Student: The target is phage T4 baseplate wedge protein gp25: ANINKLYSDIDPEMKMDWNKDVSRSLGLRSIKNSLLGIITTRKGSRPFDPEFGCDLSDQLFENMTPLTADTVERNIESAVRNYEPRIDKLAVNVIPVYDDYTLIVEIRFSVIDNPDDIEQIKLQLASSNRV

The starting antibody Fv, numbered sequentially along each chain, is: VH: QVQLVQSGAEVKKPGSSVKVSCKASGGTYTYYYIHWVRQAPGQGLEWIGRIFPFAGYTNYNQKFKGRATITADKSTSTAYMELSSLRSEDTAVYYCARYEVFTIEPIDYWGQGTLVTVSS VL: QIQLTQSPSSLSASVGDRVTITCSASSSIFLSYWYQQKPGKAPKAWIYYDSRLQSGVPSRFSGSGSGTDYTLTISSLQPEDFATYYCQQDHSSSTTFGGGTKVEIK

Predicted complex (target, then binder):
Amino acid sequence: ANINKLYSDIDPEMKMDWNKDVSRSLGLRSIKNSLLGIITTRKGSRPFDPEFGCDLSDQLFENMTPLTADTVERNIESAVRNYEPRIDKLAVNVIPVYDDYTLIVEIRFSVIDNPDDIEQIKLQLASSNRV
Amino acid sequence: QVQLVQSGAEVKKPGSSVKVSCKASGGTYTYYYIHWVRQAPGQGLEWIGRIFPFAGYTNYNQKFKGRATITADKSTSTAYMELSSLRSEDTAVYYCARYEVFTIEPIDYWGQGTLVTVSS
Amino acid sequence: QIQLTQSPSSLSASVGDRVTITCSASSSIFLSYWYQQKPGKAPKAWIYYDSRLQSGVPSRFSGSGSGTDYTLTISSLQPEDFATYYCQQDHSSSTTFGGGTKVEIK
């Protein structure tokens, strides 16, 4: 089963900026949506591409430790590098919220076409067993 | 706008422990780390560790693992750093710093520093 | 753990000089940071995300770099710029500082 997304700060509406590259803005939204899909899809859940996604199990959310954060960071970094080639710089920060059984994920990145512009997304993730 | 006020200077003997406090005033309680950084006389900055008070999540510099304990009390907006088994090389100014996450510009605020002197 | 080596450890310069400070990482890093510290004061955040200036930092400061090699540049040194500058890397579970570069008046 896929991981539930409780929150994302992905911009739901791209600002139109006639002084800037509109094509770059649409491409950035595409990249952000790709990152969301990679992170929230469990490996093995796609029959014809079982390596797509992240190794995040539902049990991980029930038994979180500080080691959990390190493991999730590495899994997200690996999945992004394997499945989103438009990313240049990438940093992943995972914060376990023990009382809520959730993970807060911050991803800071640049795209290869504009490597000096740092972008950010924030996600809050929970297991599929949570309401 | 956020101010971090640290406890006063301390003189300690080798082998003892010190606990430095860092009280925040002003601002709202949001998603942030409290970092602890020390600076020996005439030396550079050295990271000790951090706490994310909202989640109680801590990370430590491996050099201080086993000796440093970082805690926070959300009800008083106060973070603490305790360093045990003190040695003369632990003489330093100890700073707390608040680093707010999930912002475009990382906001940081620093306490005034606490001089800890370990004399034999 | 990533180690940061700053160069030079100190330098003397005159008002108006162009000053360059380097920071070399033991492995590839992302999102380097720079701090300014004056004697007796806590450090101040100066540059974040490799090249972005904190609010209030003059435009004569710039940051650049990628991979393992990063620089802080002051295009025309001013009297208030005499301080010690530290680079920092911020990997999610670990943080390190460079050894610092003291910029002194000649």
């Amino acid at each position: 089963a896929n991981i539930n997304k409780l929150y994302s700060d992905i911009d739901p509406e791209m600002k139109m900026d006639w002084n800037k590259d509109v094509s770059r803005s649409l491409g950035l939204r595409s990249i952000k949506n790709s990152l969301l899909g990679i992170i929230t899809t469990r490996k093995g859940s796609r029959p014809f591409d079982p390596e797509f996604g992240c190794d995040l199990s539902d049990q991980l959310f029930e038994n979180m430790t500080p080691l959990t954060a390190d493991t999730v960071e590495r899994n997200i970094e690996s999945a992004v590098r394997n499945y989103e080639p438009r990313i240049d710089k990438l940093a992943v920060n995972v914060i376990p919220v023990y009382d809520d059984y959730t993970l807060i994920v911050e991803i800071r990145f640049s795209v290869i076409d504009n490597p000096d512009d740092i972008e950010q997304i924030k996600l809050q993730l929970a297991s599929s067993n949570r309401v | 706008q956020v101010q971090l006020v640290q406890s006063g200077a301390e003189v300690k003997k080798p082998g003892s422990s010190v606990k430095v406090s860092c009280k925040a005033s002003g601002g709202t309680y949001t998603y942030y780390y409290i970092h602890w950084v020390r600076q020996a006389p005439g030396q550079g900055l050295e990271w000790i560790g951090r706490i994310f008070p909202f989640a109680g999540y801590t990370n430590y510099n491996q050099k201080f693992k086993g000796r440093a304990t970082i805690t926070a009390d959300k009800s008083t907006s106060t973070a603490y750093m305790e360093l045990s088994s003190l040695r003369s090389e632990d003489t330093a100014v100890y700073y707390c710093a608040r680093y707010e996450v999930f912002t475009i510009e990382p906001i940081d605020y620093w306490g005034q520093g606490t001089l800890v002197t370990v004399s034999s | 753990q990533i180690q940061l080596t700053q160069s030079p450890s100190s330098l003397s310069a005159s008002v108006g000089d162009r000053v360059t400070i380097t920071c070399s990482a033991s492995s590839s890093i992302f999102l380097s940071y720079w701090y300014q510290q004056k004697p007796g004061k806590a450090p101040k955040a100066w540059i974040y995300y490799d090249s972005r200036l904190q609010s209030g930092v003059p435009s004569r400061f710039s940051g650049s770099g990628s991979g393992t090699d990063y620089t802080l540049t002051i295009s025309s040194l001013q009297p208030e710029d005499f301080a010690t500058y530290y680079c920092q890397q911020d990997h999610s579970s670990s943080t390190t500082f460079g050894g610092g570069t003291k910029v002194e008046i000649k």

Tutor: All structures and binding outcomes here are computed, not measured.

Student: Tell me plainly whether heavy Y31L with light D90E helps or harms binding.

Tutor: It harms predicted binding. Light E90 gains a salt bridge to target R108, but heavy L31 only grazes target I104, where tyrosine packed. Neither mutation can be blamed alone.

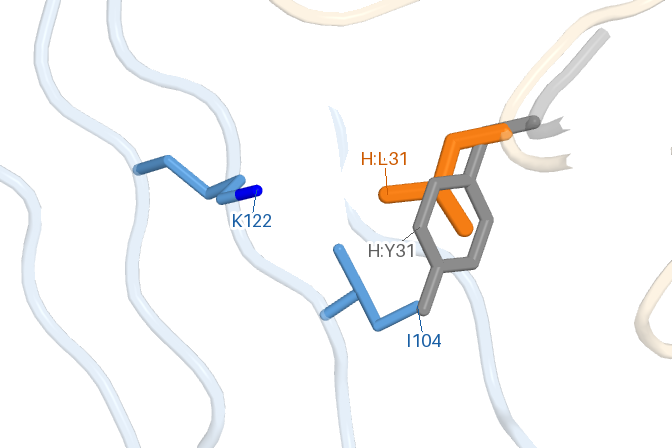
Heavy Y31L near target I104 and K122, with the old side chain gray, the new orange and target residues blue. The close-ups each come from a single predicted structure, whose polar contacts are dashed; the text counts only contacts that most of the models share.

Student: What happens to binding with light S32V?

Tutor: It is expected to stay put. Neither side chain keeps a target contact, although the pose shifts. The starting design remains the current lead.

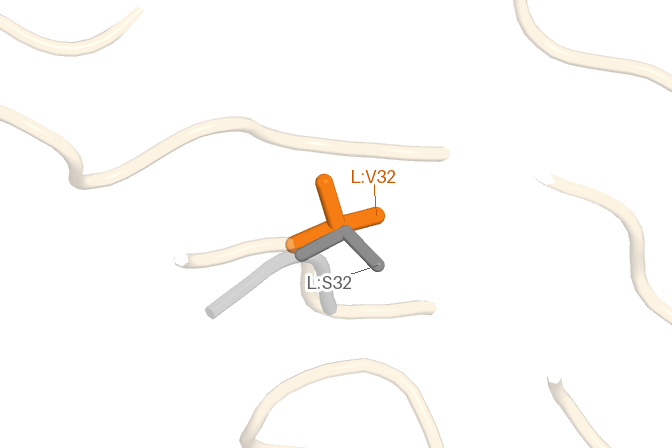
Light S32V, with the old binder overlaid on the new pose.

Student: Do light D50T, R52K, D90Y and T95S hold the target more firmly?

Tutor: No, less firmly, as modelled. Light T50 loses the salt bridge to target K89. In a shifted pose, light K52 pairs with target D9 and E119 but approaches the target's positive K20 and R24. The other two positions make little or no contact.

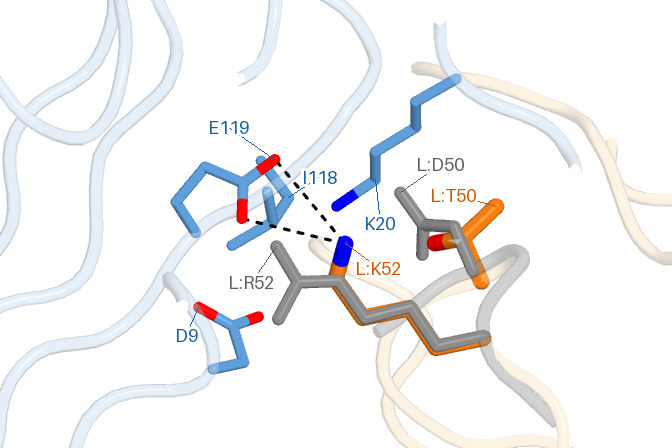
Light R52K and D50T, overlaid near target D9, K20, I118 and E119.

Student: Does heavy Y33F with A55S outperform the current lead?

Tutor: No, it is predicted to underperform badly. The original residues rest against target I95 and V97, but the variant has no reliable pose to explain the loss.

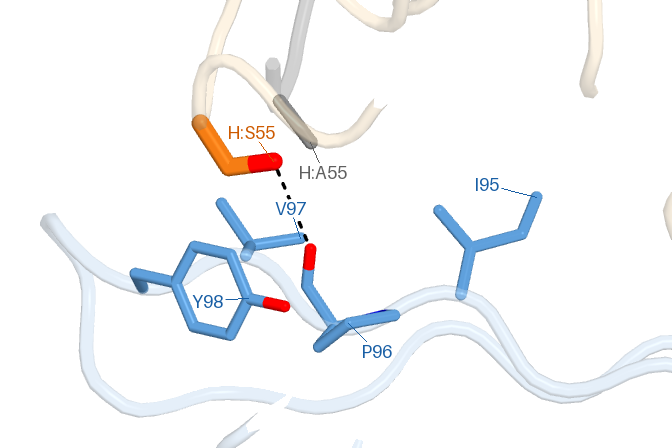
Heavy A55S beside target I95, P96, V97 and Y98.

Student: Is light L31V harmful or helpful to the complex?

Tutor: Helpful in the prediction, making this the current lead. Valine keeps leucine's contact with target I118 but leaves R108, while light R52 gains a hydrogen bond to the target's D116 backbone. A shorter side chain may let neighbouring loops settle better.

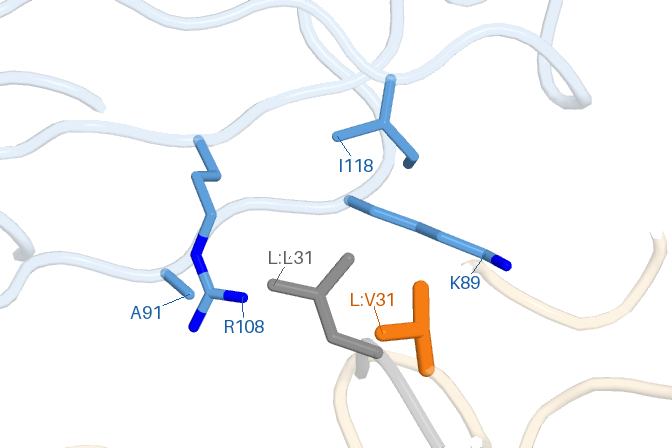
Light L31V among target K89, A91, R108 and I118.

Student: Does heavy Y31D with T103L make a weaker or stronger partner?

Tutor: Weaker, the predictions suggest. Heavy D31 trades packing against target I104 for a salt bridge to K122, and heavy L103 loses a backbone hydrogen bond to target Q120. The new charge pair apparently does not compensate.

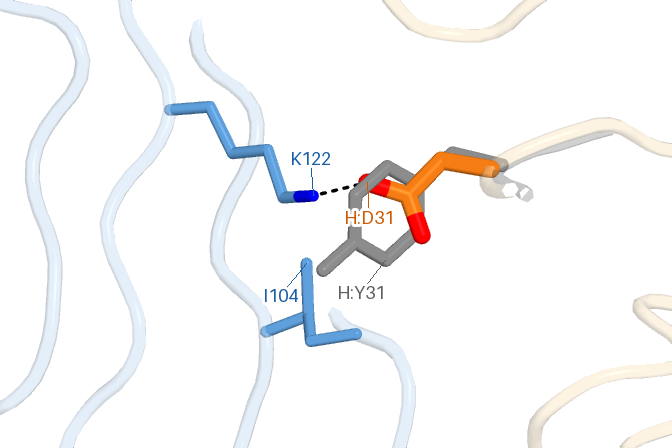
Heavy Y31D near target I104 and K122.

Student: Does heavy Y33F with light V31L, D50A and T95G help or harm?

Tutor: It harms modelled binding. The pose moves, light L31 loses target I118, and light A50 cannot form the salt bridge to target K89. Heavy F33 exchanges a hydrogen bond to target N93 for packing against I95. Light position 95 stays out of contact.

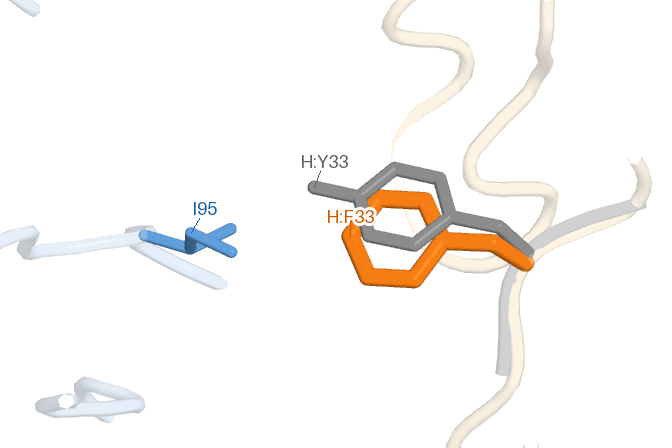
Heavy Y33F, overlaid beside target I95.

Student: What happens with heavy Y33F, V101L and T103S plus light D90E?

Tutor: Predicted binding goes up, and all four join the current lead. Lacking the hydroxyl, heavy F33 again leaves target N93 for nonpolar I95. The longer heavy L101 lies against target E106, which valine only brushed. Light E90 keeps the salt bridge that aspartate had by now formed with target R108, while heavy S103 loses the bond to target Q120. No single mutation can take the credit.

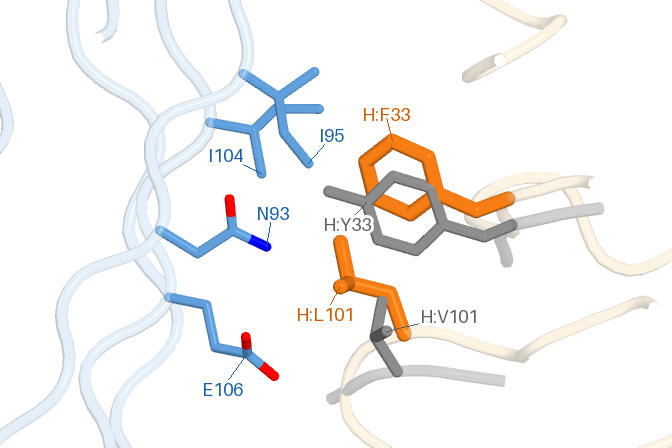
Heavy Y33F and V101L with target N93, I95, I104 and E106.

Student: Does heavy S103W with light F30W leave the target more firmly bound?

Tutor: No, far less firmly, by prediction. Heavy W103 still only skims target Q120. Light W30 keeps phenylalanine's contacts and adds target F109, but contacts elsewhere with target I95, V97 and I118 disappear. The added bulk may disturb the fit.

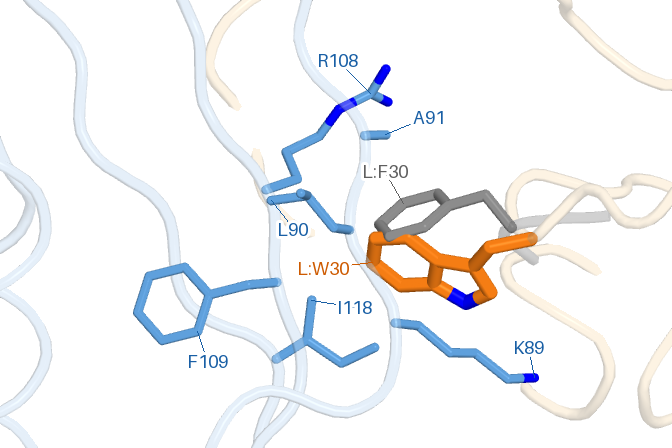
Light F30W against target K89, L90, A91, R108, F109 and I118.

Student: Is it correct that heavy T30L outperforms the current lead?

Tutor: No, computed performance is on par, so it is not kept. Neither residue touches the target consistently.

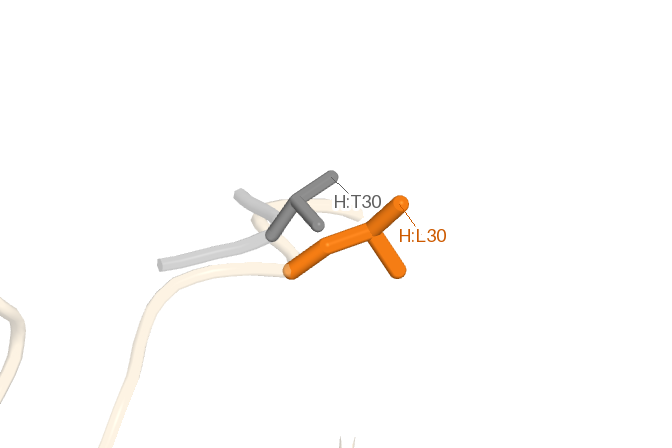
Heavy T30L, with no target residue close enough to draw.

Student: Is heavy P53L with light V31L, E90W and S92G harmful or helpful?

Tutor: Very harmful, as predicted. Tryptophan cannot reproduce light E90's salt bridge to target R108, but with four mutations and no dependable pose, the cause is uncertain.

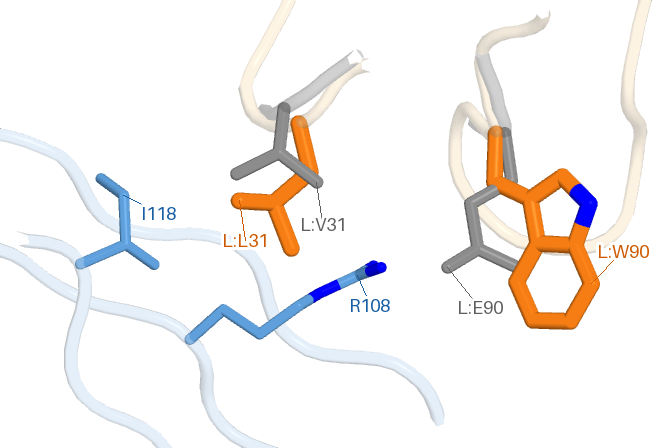
Light V31L and E90W, overlaid near target R108 and I118.

Student: Is the variant with heavy Y31D and light R52K a weaker or stronger partner?

Tutor: Apparently neither in the prediction, so the current lead stands. Heavy D31 gives up target I104. Light K52, still positive, preserves arginine's salt bridge to target D117 and its hydrogen bond to the D116 backbone.

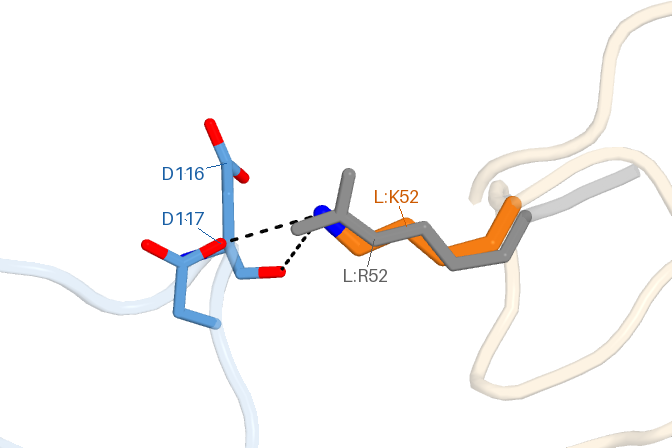
Light R52K beside target D116 and D117.

Student: Does heavy A55S with light V31L help or harm?

Tutor: It is expected to harm binding. Heavy S55 stays against target V97 and adds a hydrogen bond to the P96 backbone. Light L31 still meets target I118, but light F30 loses that residue and light R52 loses its bond to target D116. Since valine helped on its own, restoring leucine is the likelier cause.

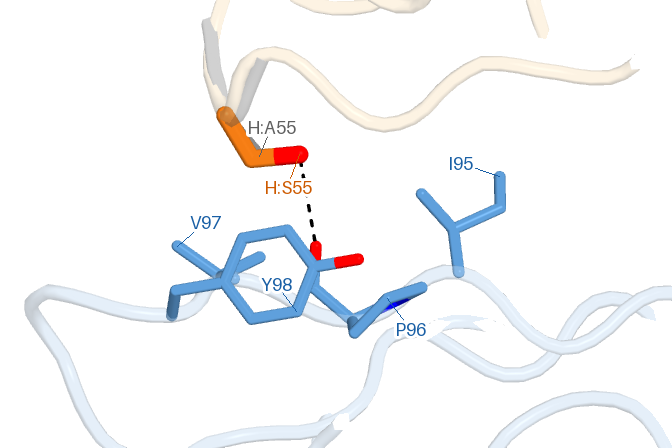
Heavy A55S near target P96 and V97.

Student: What happens with heavy L101V and light R52N?

Tutor: Predicted binding falls sharply. Neutral light N52 loses the links to target D116 and D117, perhaps releasing an anchor. The pose changes, and heavy V101 leaves target E106 for I104 and K122. Either mutation could contribute.

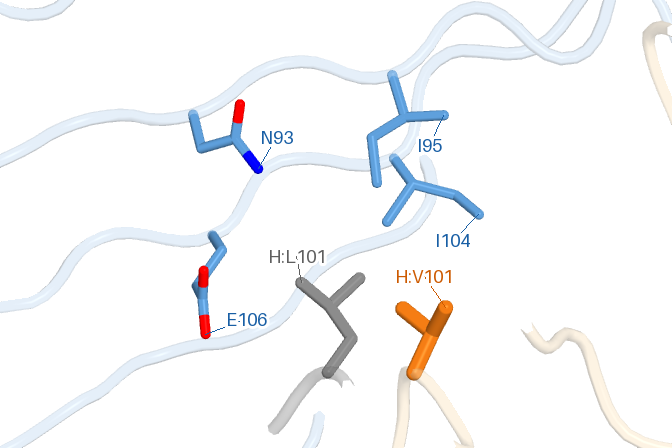
Heavy L101V with target N93, I95, I104 and E106.

Student: Does heavy Y31L with A55S hold the target more firmly?

Tutor: Yes, slightly more firmly as modelled, so both are kept. Heavy L31 has less contact with target I104 than tyrosine had, while the hydroxyl of heavy S55 again bonds to the target's P96 backbone without sacrificing V97. That bond may explain the gain, though neither mutation appears alone.

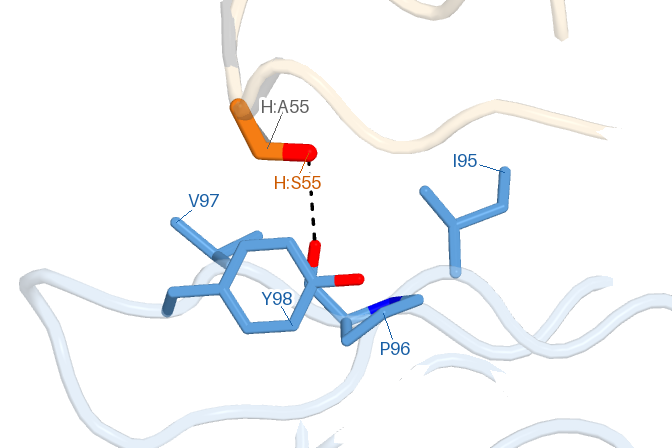
Heavy A55S alongside target I95, P96, V97 and Y98.

Student: Which design is best overall?

Tutor: This one, with a confidently modelled interface and far better predicted binding than the start. It carries heavy Y31L, Y33F, A55S, V101L and T103S, plus light L31V and D90E: VH: QVQLVQSGAEVKKPGSSVKVSCKASGGTYTLYFIHWVRQAPGQGLEWIGRIFPFSGYTNYNQKFKGRATITADKSTSTAYMELSSLRSEDTAVYYCARYELFSIEPIDYWGQGTLVTVSS VL: QIQLTQSPSSLSASVGDRVTITCSASSSIFVSYWYQQKPGKAPKAWIYYDSRLQSGVPSRFSGSGSGTDYTLTISSLQPEDFATYYCQQEHSSSTTFGGGTKVEIK

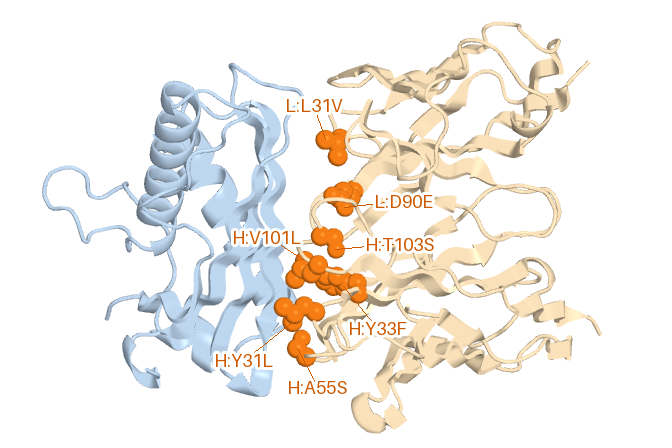
The final complex, with the target pale blue, the binder pale orange and mutated side chains as orange spheres.

Student: What does this target want from a binder?

Tutor: The predictions favor aromatic residues at heavy 33, 52, 54, 57 and 102, covering the target's nonpolar I95, P96, V97 and I104. Leucine at heavy 101 joins that patch, and serine at heavy 55 reaches the target backbone.

On the light chain, they favor F30, compact V31 and Y49 around target I118, with Y33 hydrogen bonding to target R108. Complementary charges complete the site: acidic light 50 and 90 face target K89 and R108, while arginine or lysine at light 52 faces target D117.

They disfavor leucine at light 31. Removing those charges, or placing tryptophan at light 30 and heavy 103, also looks unfavorable, though that evidence comes only from combined mutations.